# Side-chain swaps in a minibinder against a bacterial DUF3467 protein

A tryptophan in a loop of the target, a bacterial DUF3467 domain-containing protein, lies against two helices of an 85-residue minibinder. Every structure and effect described here is computed, and none rests on a binding measurement.

Target sequence: MTMEDKTPQEKAEDQAGQIRWDGSRMRTTYANVCNVSSTREEVALMFGVNKNWHPSQKDLVIELSDRVIINPYAAKRLAILLANTMNEYEKRFGVISLEMPDVTPQ

Starting binder: GEEERKKRVVASSAKQIRDFVRNLAKNSPGLSAEEFKEKNDDFFGGLIFYLVMWQQMGLIPKFSQKDDEYLWDVFMEEVEEQLAQ

Predicted complex (target, then binder):
């Protein structure tokens, strides 16, 4: 069956539900750190690099490159997506143990 | 106690370092020495940032200077060992 043989509703239904990714304006930033902060209305993701660290240094200097601001609902959805992605990663490539199994407030 | 938990986090961090460095060598044998060092420096710098941030947030116990030096030594030794192979 071709698109020409379908009713308008059938054509719309066949095309529905797909995500189309347009990366024409996407840029790539390399980062090894992400700091997260929030106000009531905004969550900020601040990406950057910690490079050339040595234990003799007094201060940790982070070169920040990108700040992405999203609303708290989007941030919560992102956290769920990241958790799911890492779960699937670990199924394929092995568990990443961070030794933080008891992250409870004191 | 707190000291025993700190020792476990430091040991876990050392294991993460060794695992990453060894896996990178095993999985990407075509990297130049410069590329190998760069990818490992990226991993290590990120690890250090999160360890410091988690200490500041109270999620893990505070590390001593000796703990920091130990992790640095583990990292440098493992990178040099893999480059020698």
């Amino acid at each position: 069956m071709t698109m020409e043989d379908k009713t308008p509703q059938e054509k719309a239904e066949d095309q529905a539900g797909q995500i189309r990714w347009d990366g024409s304006r996407m840029r790539t930033t390399y980062a090894n750190v992400c700091n997260v902060s929030s106000t009531r209305e905004e969550v900020a993701l601040m990406f950057g690099v910690n490079k050339n660290w040595h234990p003799s240094q007094k201060d940790l200097v982070i070169e920040l490159s990108d700040r992405v601001i999203i609303n708290p609902y989007a941030a919560k959805r992102l956290a769920i997506l990241l958790a799911n992605t890492m779960n699937e990663y670990e199924k394929r490539f092995g568990v990443i143990s961070l030794e933080m199994p008891d992250v409870t407030p004191q | 106690g707190e000291e025993e938990r700190k020792k476990r986090v430091v040991a876990s961090s050392a294991k993460q370092i060794r695992d990453f460095v060894r896996n990178l060598a095993k999985n990407s044998p075509g990297l130049s020495a410069e590329e190998f060092k760069e990818k490992n420096d990226d991993f290590f710098g990120g690890l250090i940032f999160y360890l410091v941030m988690w200490q500041q947030m109270g999620l893990i116990p505070k590390f001593s200077q000796k703990d920091d030096e130990y992790l640095w030594d583990v990292f440098m030794e493992e990178v040099e060992e893999q480059l020698a192979q």

That tryptophan, Trp53, meets binder Phe44 and Ile48 of helix 2 and Asp68 and Trp72 of helix 3. Helix 2 also reaches the target strand from Asn32 to Cys34, while helix 1 and the loop after helix 2 meet target Ser97, Glu99 and Met100. Each trial swaps residues in the parent sequence, the best binder up to that point.

## Trial 1: Asp42Glu, Ile48Tyr and Gln65Ala

Asp42Glu, Ile48Tyr and Gln65Ala are assessed together, and the predicted verdict is a loss. In helix 2, Glu42 keeps the backbone hydrogen bond to target Asn32 and adds packing against Tyr30 and Lys51, while Tyr48 still meets Trp53. In helix 3, Ala65 gives up glutamine's hydrogen bond to the target's Pro55 backbone, and binder Glu69 also leaves that proline. A looser hold there may explain the loss.

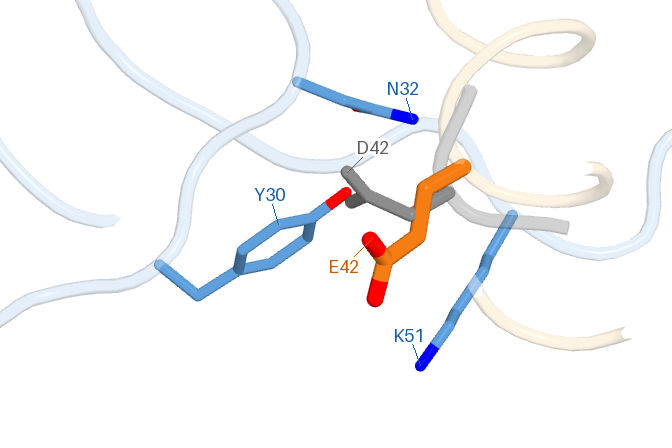
Asp42Glu beside target Tyr30, Asn32 and Lys51, with the old side chain gray, the new one orange and target residues blue. The close-ups each come from a single predicted structure, whose polar contacts are dashed; the text follows the consensus of the predictions, so the two can differ.

## Trial 2: Asp42Gly and Phe49Tyr

For predicted binding, Asp42Gly with Phe49Tyr is beneficial, and both enter the parent sequence. The Gly42 backbone bonds to target Tyr30 as well as Asn32, perhaps because losing the side chain allows a closer approach. Tyr49 preserves the ring's packing on target Val33 and Ile62, and binder Arg8 gains a salt bridge to Glu99. Neither swap can be credited alone.

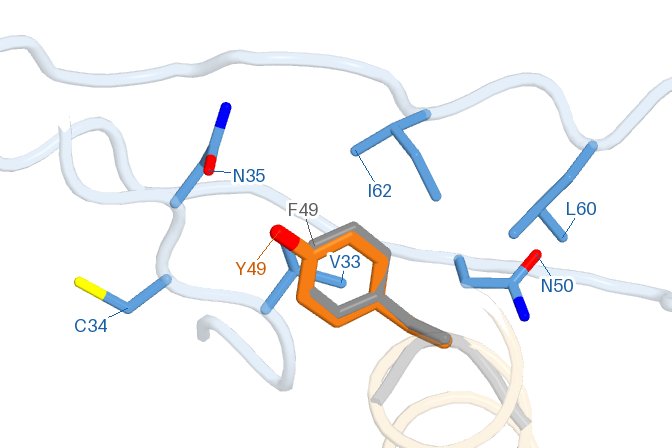
Phe49Tyr near target Val33, Cys34, Leu60 and Ile62.

## Trial 3: Tyr49Gln

The Tyr49Gln variant is predicted to bind far worse than the parent sequence, and it cannot be placed reliably on the target. Tyrosine covers target Val33 and Ile62, and a flexible, polar glutamine is probably a poor substitute on that hydrophobic surface.

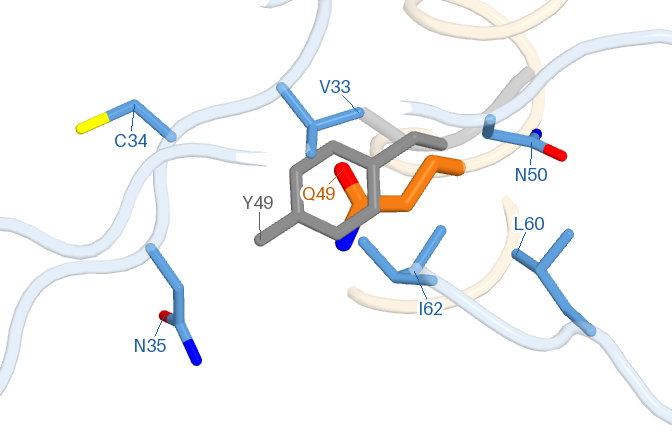
Tyr49Gln near target Val33, Leu60 and Ile62.

## Trial 4: Tyr49Phe, Tyr50Trp and Trp72Tyr

For Tyr49Phe, Tyr50Trp and Trp72Tyr, the computed verdict is neutral, so the parent sequence stands. Phe49 keeps target Val33 and Ile62 and adds Cys34 and Leu60. Trp50 rests against Cys34 but forfeits tyrosine's hydrogen bond to its backbone, while Tyr72 retains target Trp53, His54 and Pro55. Binder Asp41 engages Lys51 and Asn52 as the Arg8 salt bridge disappears, so gains and losses may cancel.

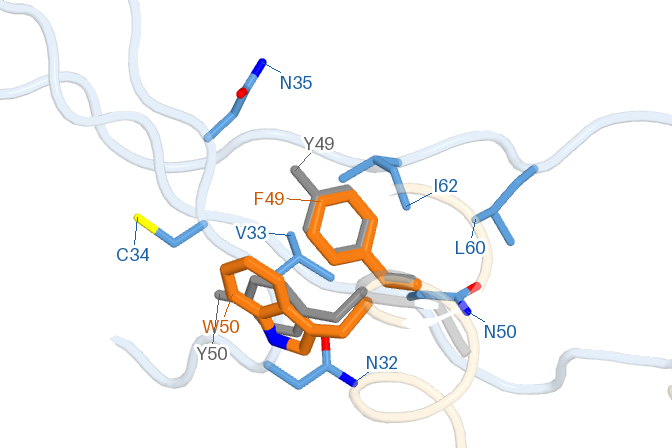
Tyr49Phe and Tyr50Trp near target Val33, Cys34, Leu60 and Ile62.

## Trial 5: Gly45Glu, Gly46Ala and Ile60Met

In terms of modelled binding, Gly45Glu, Gly46Ala and Ile60Met are strongly detrimental. Glu45 keeps the backbone bond to target Asn50, adds bonds to Asn32 and Asn52, and packs on Asn50 and Lys51. Ala46 presses against Asn32, which glycine only grazes, and Met60 in the binder's loop reaches Pro101. These added contacts do not explain the loss, although crowding where helix 2 meets the target is possible.

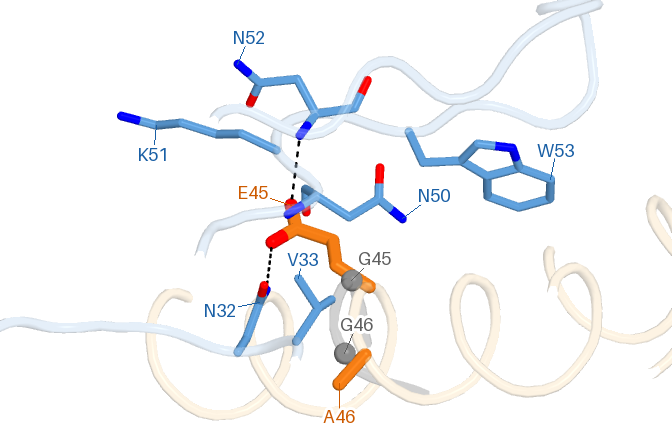
Gly45Glu and Gly46Ala near target Asn32 and the loop from Asn50 to Trp53.

## Trial 6: Gly46Leu and Tyr49Glu

The variant with Gly46Leu and Tyr49Glu looks like a much poorer binder in prediction, with no dependable placement. Leucine adds bulk beside target Asn32, and glutamate replaces the ring on Val33 and Ile62 with a charge that is costly to bury. Either could be responsible.

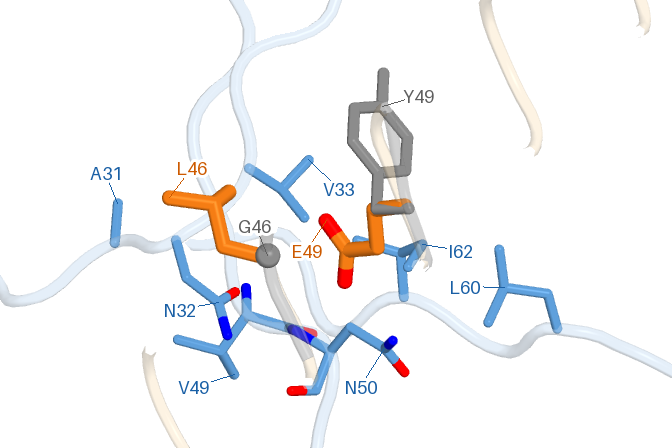
Gly46Leu and Tyr49Glu, overlaid on the parent's pose, near target Asn32, Val33 and Ile62.

## Trial 7: Gly46Ser and Asp68Pro

Gly46Ser with Asp68Pro brings a large predicted loss, and the binding arrangement becomes uncertain. Even serine may be too large beside target Asn32. However, proline lacks the amide hydrogen that sustains a helix and could distort helix 3 where Asp68 meets target Trp53.

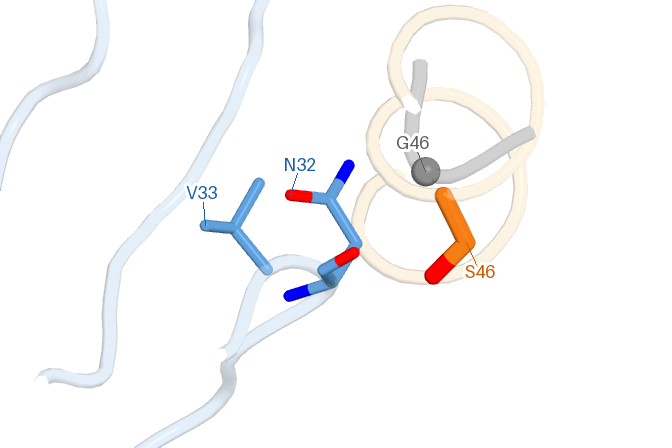
Gly46Ser, overlaid on the parent's pose, beside target Asn32 and Val33.

## Trial 8: Lys66Glu, Trp72Lys and Glu81Lys

As far as predicted binding goes, Lys66Glu, Trp72Lys and Glu81Lys are very detrimental, leaving no trustworthy complex. All lie in helix 3, but only Trp72 has steady target contacts in the parent sequence. Removing its ring from target Trp53, His54 and Pro55 is the likeliest cause, though the charge reversals may contribute.

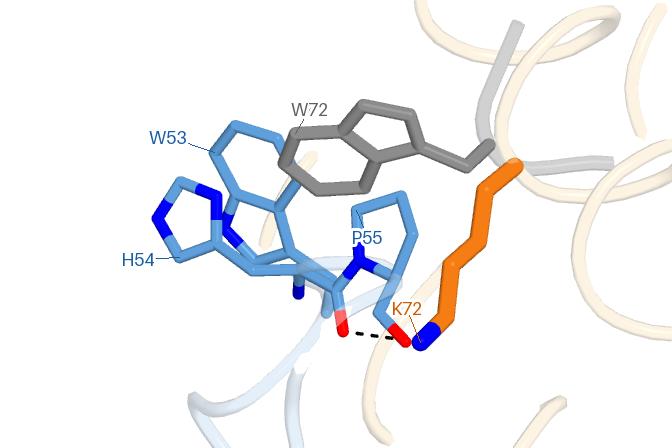
Trp72Lys beside target Trp53, His54 and Pro55.

## Trial 9: Gly46Leu, Leu59Ile and Glu69Met

The Gly46Leu, Leu59Ile and Glu69Met variant is expected to bind far worse, and its position on the target is unresolved. The swaps alter the loop residue against target Met100 and the helix 3 residue against Pro55, and again enlarge binder position 46. Every replacement of Gly46 so far accompanies a large loss, suggesting a tight space, but none is tested alone.

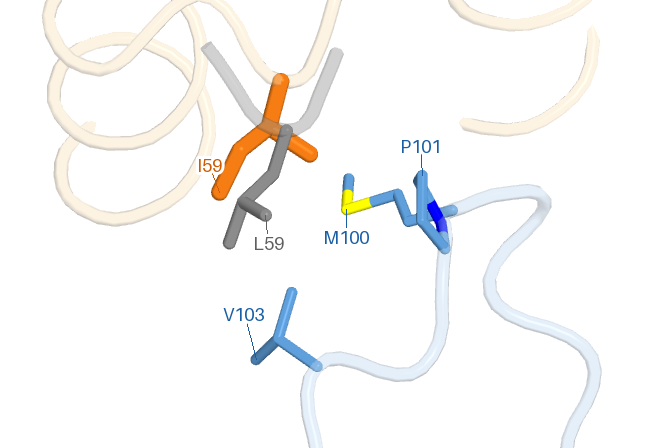
Leu59Ile near target Met100, Pro101 and Val103.

## Trial 10: Trp72Tyr

Assessed alone, Trp72Tyr yields a predicted gain and joins the parent sequence. The smaller ring still covers target Trp53, His54 and Pro55. As in trial 4, binder Asp41 gains packing on Lys51 and a bond to the Asn52 backbone, while the Arg8 salt bridge is lost. Tyrosine may let this loop settle better against the binder, a benefit that the other swaps in trial 4 perhaps offset.

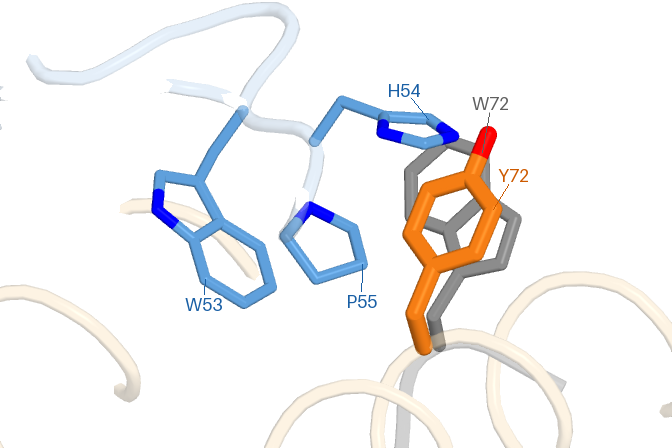
Trp72Tyr beside target Trp53, His54 and Pro55.

## Trial 11: Gly42Leu, Tyr50Phe and Tyr72Lys

For computed binding, Gly42Leu, Tyr50Phe and Tyr72Lys are highly unfavorable. Leu42 keeps the Asn32 backbone bond and adds packing on target Tyr30 and Lys51. Phe50 touches Val33 but lacks the hydroxyl that bonds to Cys34, and Lys72 keeps Trp53 and Pro55 but loses His54. Binder Asp41 and Gln65 also release the target loop, and new helix 1 contacts with Ser97 and Glu99 apparently cannot compensate.

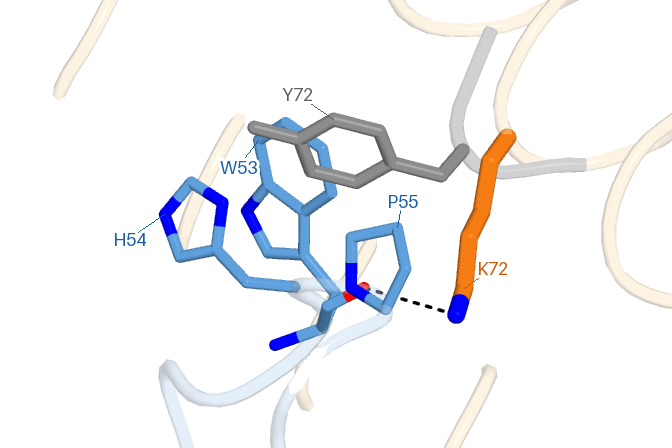
Tyr72Lys beside target Trp53, His54 and Pro55.

## Trial 12: Phe43Leu

The Phe43Leu variant looks neither better nor worse in predicted binding and is not retained. Either side chain at this helix 2 position only brushes target Tyr30, so the ring probably contributes little to the interface.

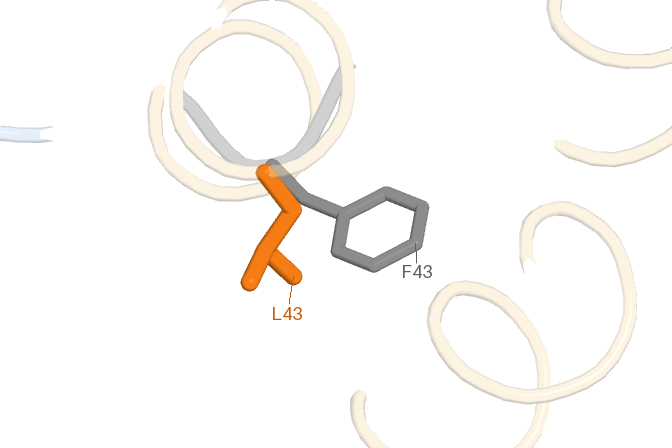
Phe43Leu, with no target residue close enough to be drawn.

## Trial 13: Arg5Tyr, Gly45Asp and Val52Tyr

The computed verdict on Arg5Tyr, Gly45Asp and Val52Tyr is a gain, and all are carried forward. Whereas Arg5 skims target Pro101 and Asp102, Tyr5 packs on Glu99 and bonds to its backbone. Nearby in helix 1, Arg8 regains its salt bridge, and Ser12 and Gln16 bond to the target's Ser97 backbone.

Asp45 keeps the Asn50 bond, packs on target Asn50 and Lys51, and bonds to the Asn52 and Trp53 backbone, although binder Asp41 loses its contacts. Tyr52 retains packing on target Leu60 and adds a hydrogen bond to Trp53. Any of these additions could underlie the gain.

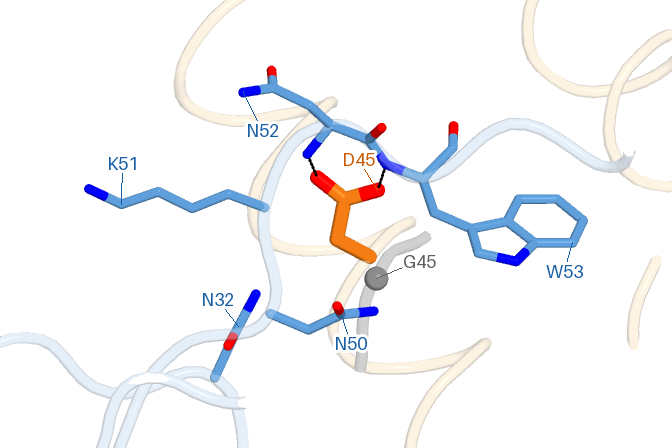
Gly45Asp near target Asn32 and the loop from Asn50 to Trp53.

## Trial 14: Phe44Tyr, Asp45Glu and Tyr49Gln

Where predicted binding is concerned, Phe44Tyr, Asp45Glu and Tyr49Gln are severely detrimental, and no credible placement emerges. The first two swaps enlarge side chains beside the target's Trp53 loop. The third removes a ring that now covers target Val33, Cys34, Leu60 and Ile62 and bonds to the Cys34 backbone. Given trial 3, that swap alone could suffice.

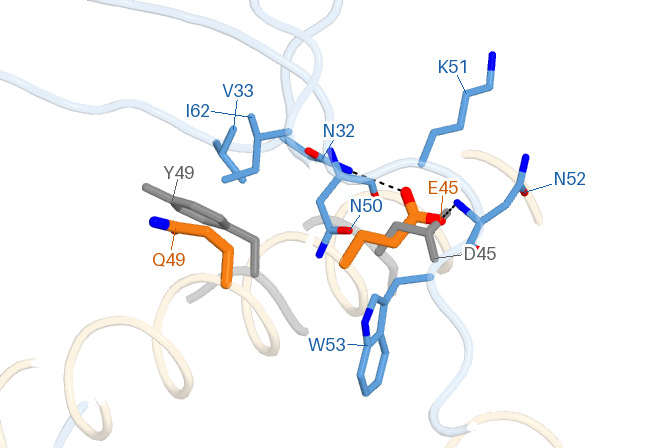
Asp45Glu and Tyr49Gln near target Val33, Asn50, Trp53 and Ile62.

## Trial 15: Gln16Trp and Ile60Trp

The variant carrying Gln16Trp and Ile60Trp is modelled as a worse binder. Trp16 trades a bond to the target's Ser97 backbone for packing on Leu98, while Trp60 keeps Met100 and adds Pro101. Binder Tyr5, Val9 and Ile48 gain packing, but the Tyr5 and Ser12 hydrogen bonds and the Arg8 salt bridge vanish. Bulk seems a poor exchange for these polar links.

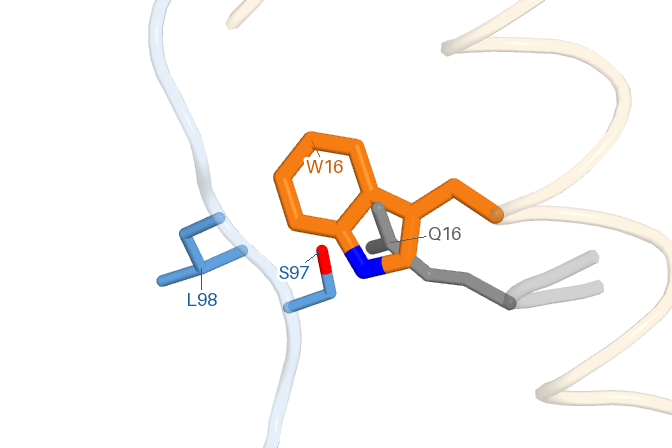
Gln16Trp beside target Ser97 and Leu98.

## Trial 16: Asp45Ser, Met57Gln and Asp68Tyr

Asp45Ser, Met57Gln and Asp68Tyr produce a predicted gain and pass into the parent sequence. Ser45 preserves aspartate's contacts with target Asn50 through Trp53, and binder Asp41 returns to Lys51 and Asn52, perhaps because a neighboring negative charge is gone. Tyr68, like aspartate, meets target Trp53 but offers a broader aromatic surface. Binder position 57 has no steady contact before or after, and the individual contributions remain unresolved.

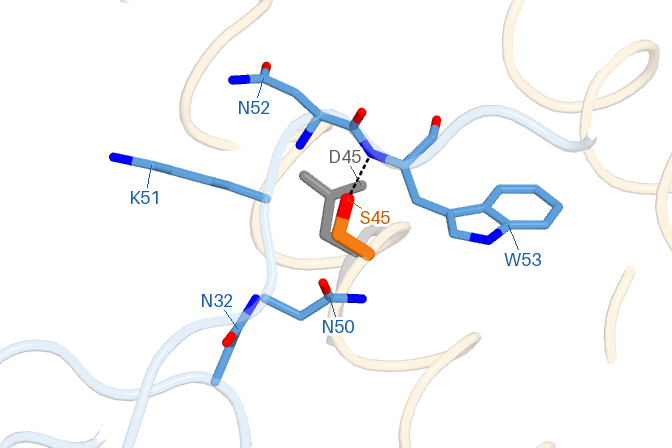
Asp45Ser near target Asn32 and the loop from Asn50 to Trp53.

## Trial 17: Arg8Lys

For expected binding, Arg8Lys is neutral, so arginine stays. Lysine still packs against target Glu99 but loses the salt bridge, suggesting that this ion pair matters little.

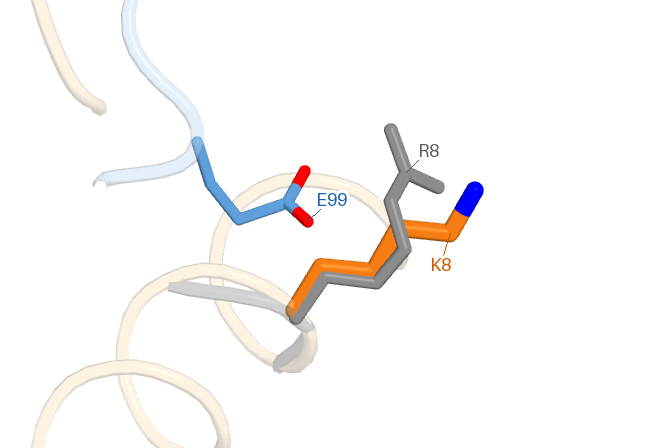
Arg8Lys beside target Glu99.

## The final binder and the preferences of the site

The best design comes from trial 16 and combines Arg5Tyr, Asp42Gly, Gly45Ser, Phe49Tyr, Val52Tyr, Met57Gln, Asp68Tyr and Trp72Tyr. It has a confidently modelled interface and is predicted to bind far better than the start.

Final binder: GEEEYKKRVVASSAKQIRDFVRNLAKNSPGLSAEEFKEKNDGFFSGLIYYLYMWQQQGLIPKFSQKDYEYLYDVFMEEVEEQLAQ

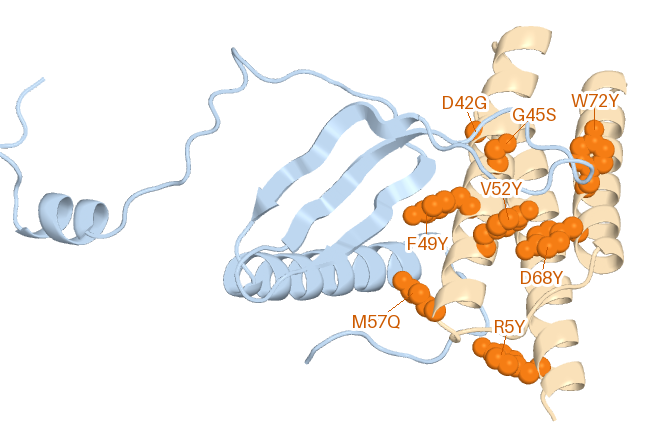
The final complex, with the target pale blue, the binder pale orange and side chains that differ from the start as orange spheres.

The predictions favor an aromatic ring at binder position 49, over target Val33, Leu60 and Ile62, and a hydrophobic surround for target Trp53, supplied by Phe44, Ile48, Tyr68 and Tyr72. At position 72, tyrosine is preferred to tryptophan. Where helix 2 approaches target Asn32 and Asn50, the favored designs use small residues: glycine at 42 and 46, and serine or aspartate at 45.

The predictions also favor keeping polar links to the target backbone, from Tyr50 to Cys34, Gln65 to Pro55, Tyr5 to Glu99, and Ser12 and Gln16 to Ser97. Binder Trp54, Leu59 and Ile60 provide hydrophobic cover for target Met100. The clearest swap to avoid is glutamine at 49. On evidence from combined swaps only, the predictions also disfavor glutamate at 45 or 49, any side chain at 46, proline at 68, lysine at 72, and bulky residues that displace the hydrogen bonds of helix 1.